Biochemist: What is the target, and where does the binder sit?

Structural biologist: It is uS8x, a protein of the eukaryotic small ribosomal subunit. The site spans its N-terminal segment, parts of helices and strands, and a loop bearing proline and phenylalanine. All structures and binding outcomes here are computed, and confirming them would take experiments.

Biochemist: The target sequence is: MVRISVLNDGLKSMYNAEKRGKRQVMIRPSSKVIIKFLIVMQKHGYIGEFEYVDDHRSGKIVVELNGRLNKCGVISPRFDVGVKEIEGWTARLLPSRQFGFIVLTTSAGIMDHEEARRKNVGGKVLGFFY

Our first working design, a helical minibinder of 68 residues, is: SGEDEEEERELKAIFKRVAKKFPMPESKAKLAAGIVGAATKDKDLTFEEIEKLWEKAIKEAYEEYKAQ

Structure prediction before any mutation:
């Protein structure tokens, strides 16, 4: 099971670095979950490139920041959410229905709420970004 | 790690205990707790403090639910 505190620490580091105007942030340790979360963020243009660095331990990730990330965070605990419940989460957590994303872990993988709805799958809520 | 799994179990147990007090669809209670839960991971809150915040949020959601 992937650690929630690792994901929380990584997302918090990114948010704080973006607020301070930094162009890069290092996330340690890396995990499969945080890498998949970053892929979703990159897909939507909220971060730049990122690179995994093997430090012969738990690994590091260097993330390029492009000034487009306003906020990100985890949601704890990971509640089970069906497809029909997603609307309520977007309405309450995101600044508008047109901006931002909820990230879920589903049987079909880690994905944003738009993809989850297209695939008609629910899952566990991991976090958000906008 | 085992600490993250223990935290998840404790938070879910707290949620179930609080939600029992306010009979409404679980989806509404989860959302109320989830909004507070997103904030609590960024703060140094005890499980007792989280429970108090969740009780307030879930009670407010319950009052809205009853008013419909």
């Amino acid at each position: 099971m992937v650690r929630i505190s690792v994901l929380n620490d990584g997302l918090k580091s990114m948010y704080n670095a973006e607020k301070r105007g930094k162009r890069q942030v290092m996330i340690r340790p890396s995990s499969k979950v945080i890498i998949k979360f970053l892929i979703v963020m990159q897909k939507h243009g909220y971060i730049g490139e990122f690179e995994y660095v093997d430090d012969h331990r738990s690994g590091k990730i260097v993330v390029e920041l492009n000034g487009r990330l306003n906020k990100c965070g985890v949601i704890s605990p990971r509640f089970d959410v069906g497809v029909k419940e997603i609307e309520g989460w977007t309405a309450r957590l995101l600044p508008s229905r047109q901006f931002g994303f909820i990230v879920l872990t589903t049987s079909a993988g880690i994905m944003d709420h738009e993809e989850a709805r297209r695939k008609n799958v629910g899952g566990k809520v991991l976090g958000f970004f906008y | 790690s085992g600490e993250d799994e223990e935290e998840e179990r404790e938070l879910k147990a707290i949620f179930k205990r609080v939600a029992k007090k306010f009979p409404m669809p679980e989806s509404k209670a989860k959302l109320a707790a989830g909004i507070v839960g997103a904030a609590t991971k960024d703060k140094d809150l005890t499980f007792e403090e989280i429970e108090k915040l969740w009780e307030k949020a879930i009670k407010e959601a319950y009052e809205e639910y009853k008013a419909q």

What happens with E8W in the binder's first helix and I35M in its second?

Structural biologist: That variant is predicted to bind far worse. Binder E8 touches target I4 and P77 and hydrogen-bonds to the R78 backbone. Tryptophan lies against P77 and R78 without that bond. Binder M35 keeps target R92 and adds L93. Either swap could be responsible.

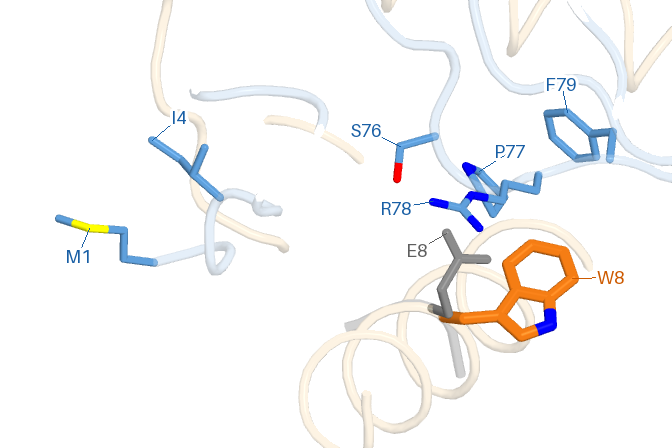
E8W near target I4, P77 and R78, with the old side chain gray, the new one orange and target residues blue. In every panel, a dashed line is a polar contact in that particular model; a bond that most other predictions lack is treated as absent in the text.

Biochemist: And E8W alone?

Structural biologist: It ranks worse, though less severely than the pair. The bond to target R78 again disappears, probably because tryptophan's side chain cannot accept a hydrogen bond as glutamate does.

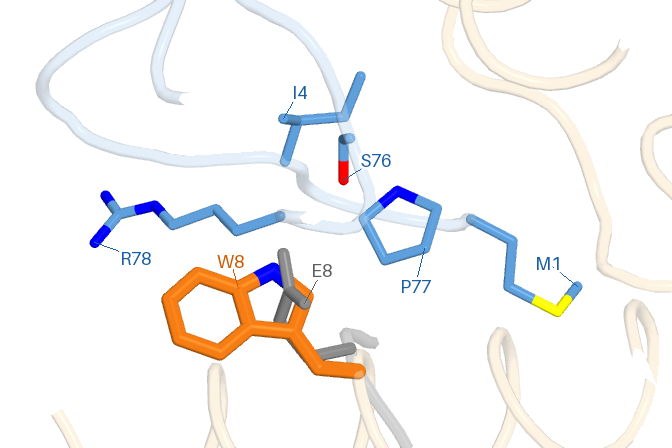
E8W beside target I4, S76, P77 and R78.

Biochemist: What about E8N?

Structural biologist: It ranks about the same. Asparagine loses target I4 but keeps P77 and the R78 backbone bond, suggesting that this bond matters more than the negative charge. Ties are not carried forward, so the binder keeps E8.

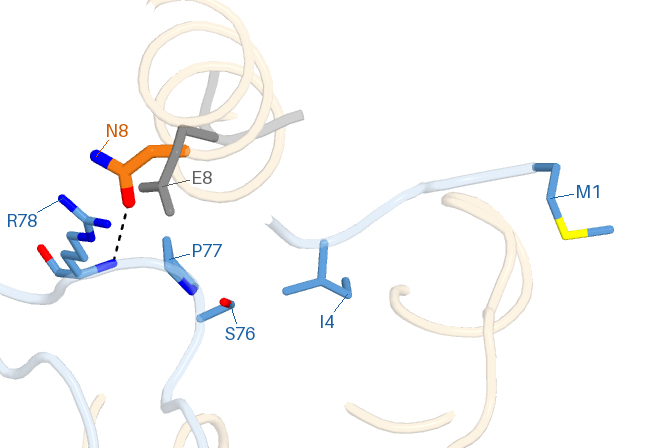
E8N beside target I4, P77 and R78.

Biochemist: Suppose E8F comes with L31F in the second helix?

Structural biologist: That is a far poorer predicted binder. Binder L31 normally rests against target G88, W89 and R92. A ring might crowd that surface, and F8 lacks a polar side chain, but the model cannot place this variant reliably, so those are guesses.

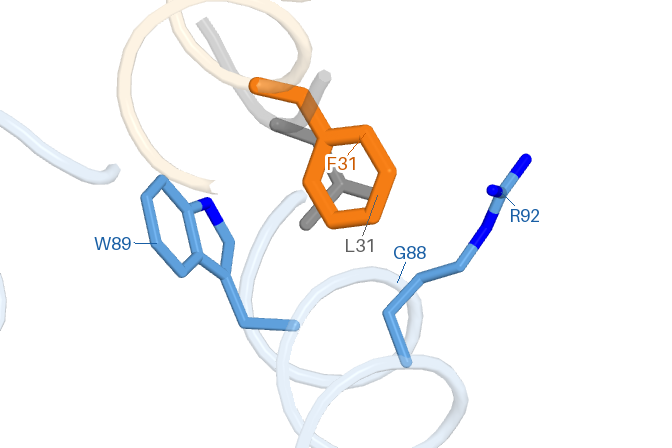
L31F with target G88, W89 and R92.

Biochemist: How does S27R, also in the second helix, fare?

Structural biologist: Predicted binding is essentially unchanged. Serine and arginine both touch target E85, and no salt bridge appears despite the new positive charge.

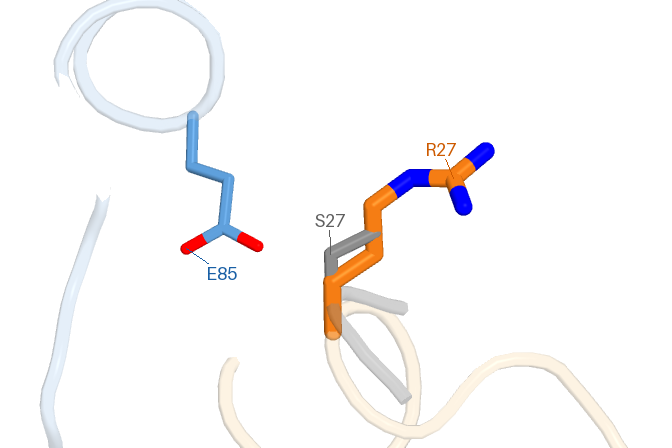
S27R next to target E85.

Biochemist: And K30I, a turn further along?

Structural biologist: It ranks level with the working design. Isoleucine stays against target F79 but gives up lysine's salt bridge to E85 and hydrogen bond to the D80 backbone. Those links may contribute little, or new contacts elsewhere may offset them.

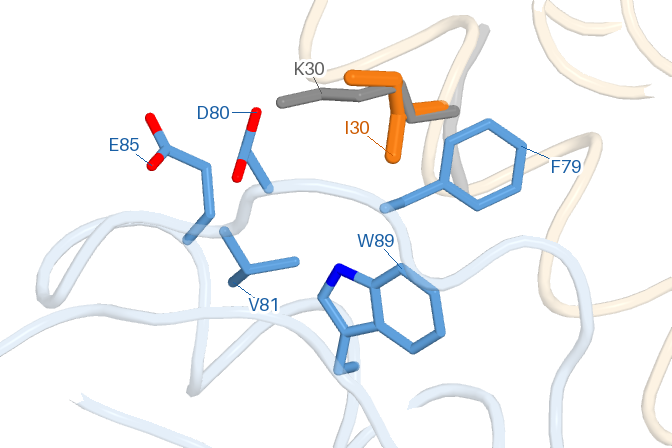
K30I among target F79, D80 and E85.

Biochemist: What if S1Q, at the binder's tip, accompanies S27N?

Structural biologist: The ranking hardly moves. Glutamine loses serine's contact with target R3. Binder N27 gains a hydrogen bond to target E85 while binder K30 loses its salt bridge there, possibly an even trade.

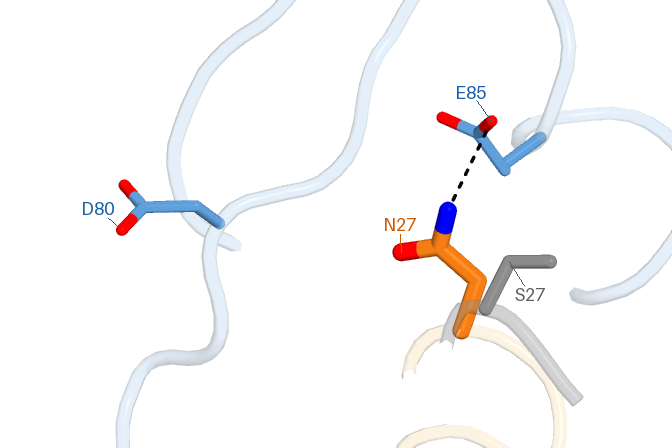
S27N near target D80 and E85.

Biochemist: How about S27D with I35T?

Structural biologist: The pair is predicted to bind about as well. Binder D27 puts a negative charge near target E85, while binder T35 keeps touching target R92, hydrogen-bonds to it and reaches L93. The effects may cancel, or both may be small.

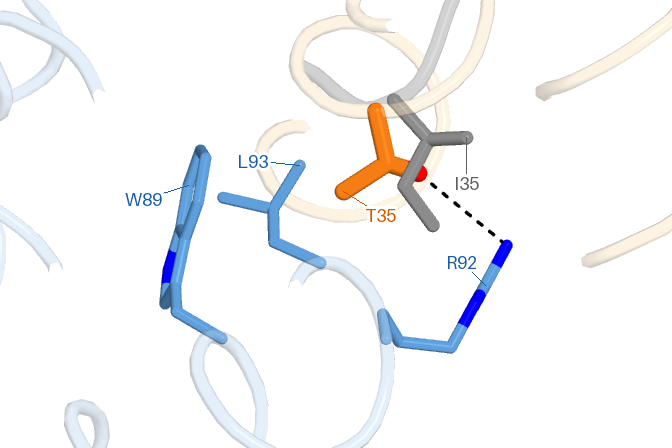
I35T with target W89, R92 and L93.

Biochemist: What does K16E do in the first helix?

Structural biologist: It leaves the ranking about where it is. Neither side chain makes lasting contact with the target, which probably explains why reversing the charge is tolerated.

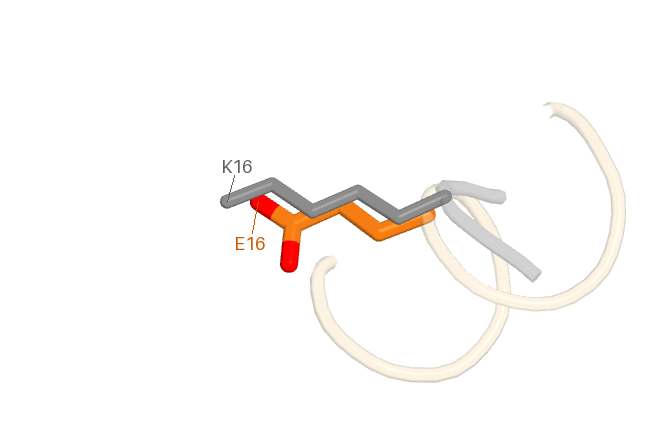
K16E, with no target residue near enough to draw.

Biochemist: And A33R in the second helix?

Structural biologist: It is predicted to bind far worse. The binder's small A33 sits against target F79, where a long, charged arginine plausibly has no room. No dependable bound arrangement emerges to check that.

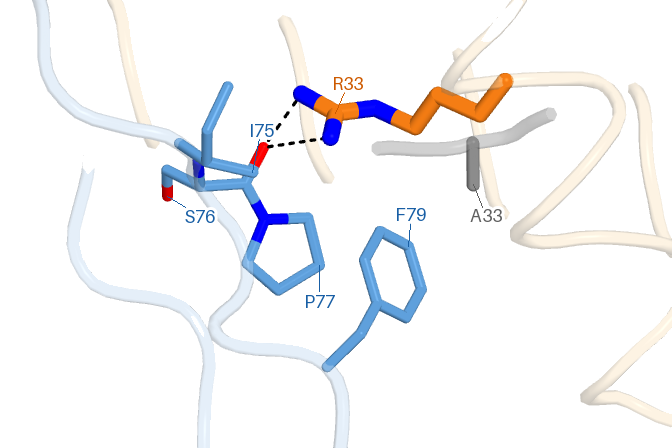
A33R near target I75, S76, P77 and F79.

Biochemist: Back at the binder's tip, what about S1Y?

Structural biologist: That makes a poorer predicted binder. Serine's contact with target R3 goes, and tyrosine only grazes target S31. The variant containing S1Q also loses R3 yet holds its rank, so the contacts don't explain this drop.

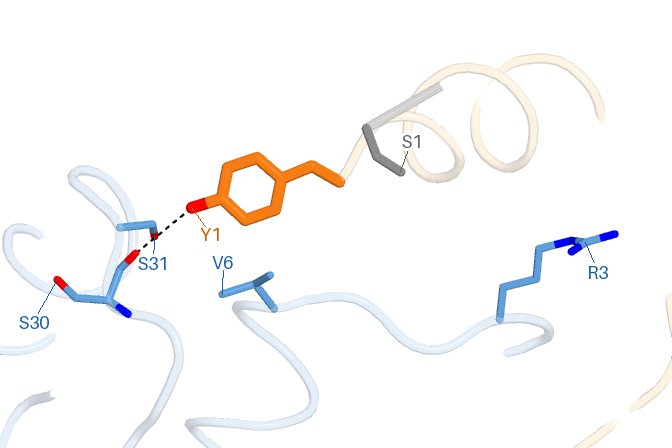
S1Y with target R3, V6, S30 and S31.

Biochemist: What comes of D4G in the first helix together with L31V?

Structural biologist: They rank much like the working design. Binder D4 has a salt bridge to target R3 and hydrogen bonds to S5 and the I4 backbone, all lost with glycine. Binder V31 keeps target W89 and R92 but loses G88. Aspartate's network seems worth less than it looks, although the pairing obscures each swap's effect.

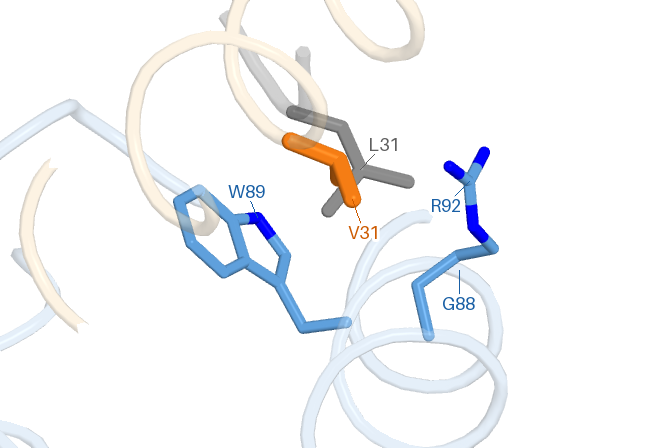
L31V against target G88, W89 and R92.

Biochemist: And D4E by itself?

Structural biologist: It is a better predicted binder and becomes the working design. Glutamate trades aspartate's polar links for packing against target I4 and S5 and a hydrogen bond to the V6 backbone. With charge unchanged, the extra methylene probably helps the carboxylate reach the start of the target helix, where backbone NH groups often lack partners.

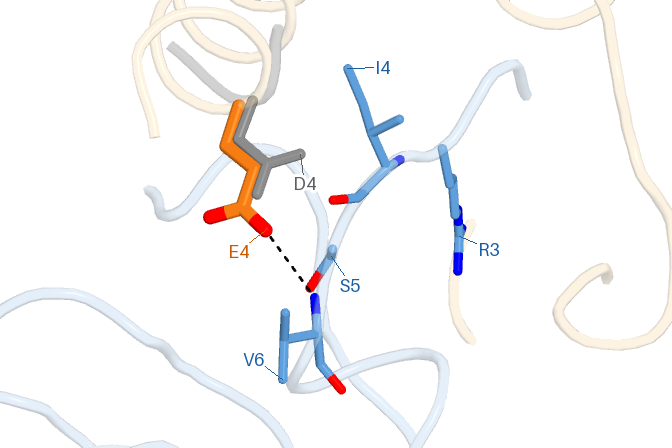
D4E alongside target R3, I4, S5 and V6.

Biochemist: On that background, what do E7V and K12M do in the first helix?

Structural biologist: Together they rank better, and both are carried forward. Binder K12 touches target P77 but sits near the similarly charged target K124. Methionine removes that likely repulsion and covers P77 and F79. Binder E7 contacts target R3 and bonds to the I4 backbone, whereas valine only brushes V2, R3 and I4. M12 offers the easier explanation, but no variant isolates it.

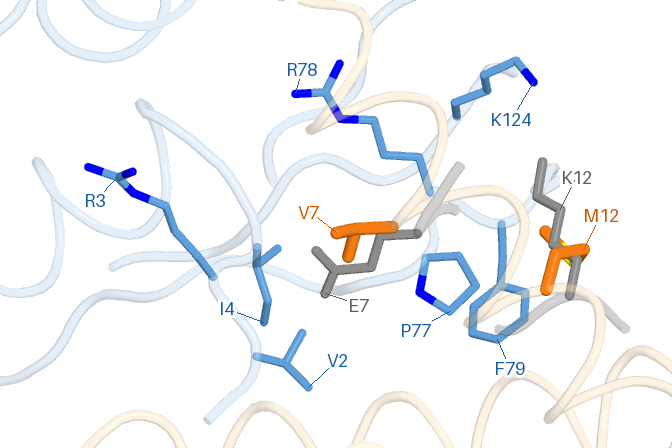
K12M and E7V with target V2, R3, I4, P77, F79 and K124.

Biochemist: What about adding E4I and V7W?

Structural biologist: That variant ranks far worse. Isoleucine cannot make glutamate's bond to the target V6 backbone and scarcely reaches target R3 and I4. Binder W7 settles against target I4 and S76, while binder E8 loses its packing against target R78. The missing bond, the added bulk or both could be responsible.

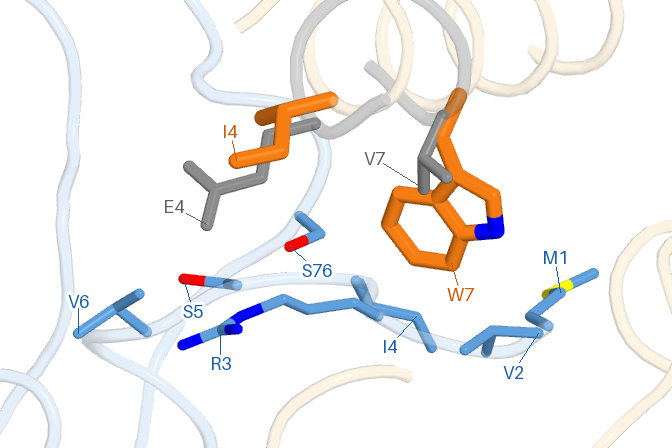
V7W and E4I near target R3, I4, S5, V6 and S76.

Biochemist: And K41W, in the loop after the binder's second helix?

Structural biologist: It is predicted to bind better and joins the working design. Lysine lies against target Y15, K71, C72 and F128. Tryptophan spreads across target N8, L11, K12, Y15, C72 and G73 and hydrogen-bonds to the C72 backbone, while its own backbone bonds to N8. A broad ring with an NH donor seems to suit this patch. Nearby, the backbone of binder D42 gains a bond to target K12, as binder D44 loses its salt bridge there.

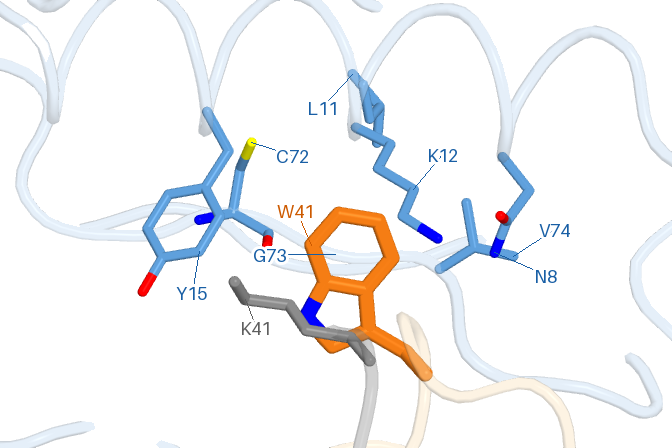
K41W among target N8, L11, K12, Y15, C72 and G73.

Biochemist: How does V7M fare with G34I in the second helix?

Structural biologist: The combination ranks worse and is set aside. Binder M7 keeps valine's contact with target V2 and adds R3. Binder G34 only skims target I75, F79, W89 and L93, while isoleucine presses against them. That looks attractive, but binder L31 loses target G88 and binder W41 loses its bond to target N8. Glycine may let the helix sit closer, though M7 could share the blame.

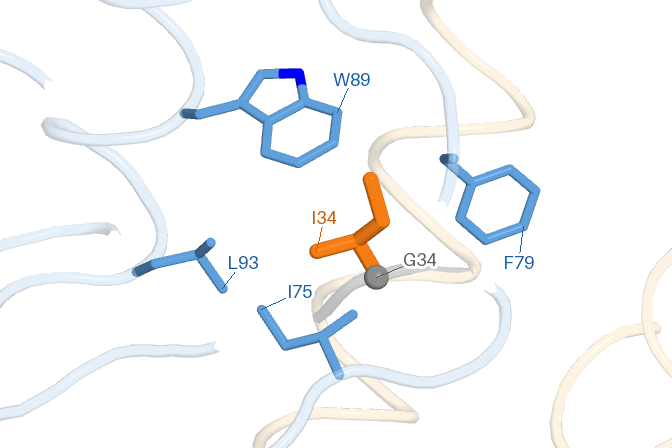
G34I facing target I75, F79, W89 and L93.

Biochemist: What about V7E with W41S?

Structural biologist: It ranks about the same, so the working design stands. Binder E7 touches target R3 instead of V2. Serine gives up tryptophan's hydrogen bonds and broad coverage, touching just target G73 and F128. Meanwhile, the backbone of binder A38 bonds to target K71, and binder D44 regains its salt bridge with target K12. These changes may compensate, so tryptophan does not appear indispensable.

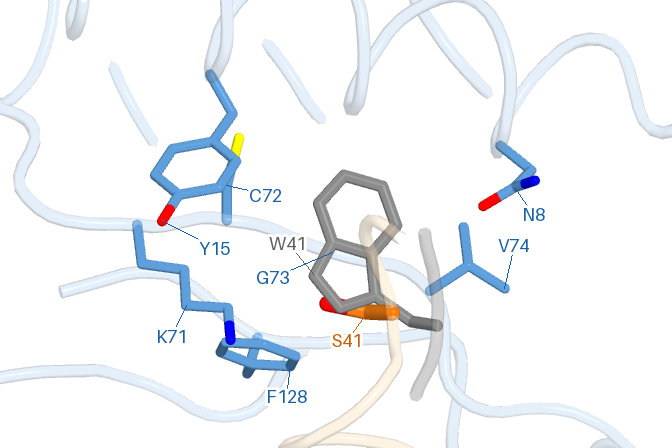
W41S near target N8, Y15, K71, G73 and F128.

Biochemist: Which design comes out best overall?

Structural biologist: The one carrying D4E, E7V, K12M and K41W. It is predicted to bind far better than the start, with a confidently modelled interface.

Its sequence is: SGEEEEVERELMAIFKRVAKKFPMPESKAKLAAGIVGAATWDKDLTFEEIEKLWEKAIKEAYEEYKAQ

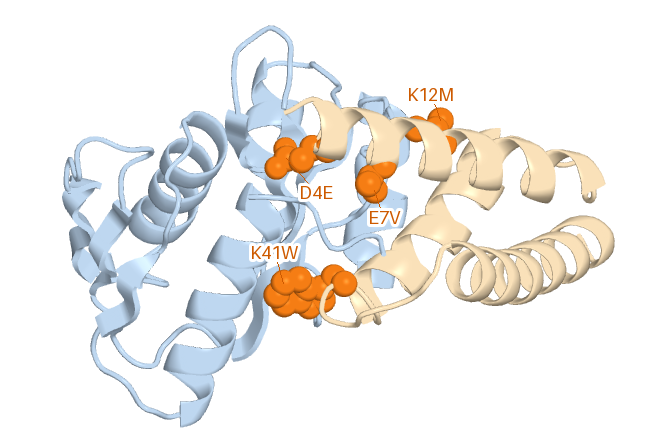
The whole final complex, with the target pale blue, the binder pale orange and side chains that differ from the start as orange spheres.

Biochemist: So what does this target want from a binder?

Structural biologist: The predictions favor nonpolar cover over target P77 and F79, supplied by binder L11, M12, F15, A33 and W54, with binder L31 and I35 against the target helix around R92. They also favor hydrogen bonds to the target backbone: glutamate at binder position 4 reaching V6, and glutamate or asparagine at position 8 reaching R78. At binder position 41, tryptophan is preferred to lysine, although serine paired with E7 does about as well.

Binder positions 16, 27 and 30 tolerate the swaps tried. The predictions favor keeping position 33 small, and avoiding tyrosine at 1 and aromatic rings at 8. Less certainly, since the evidence comes from paired swaps, they favor keeping glycine at 34 and avoiding bulky nonpolar side chains at 7.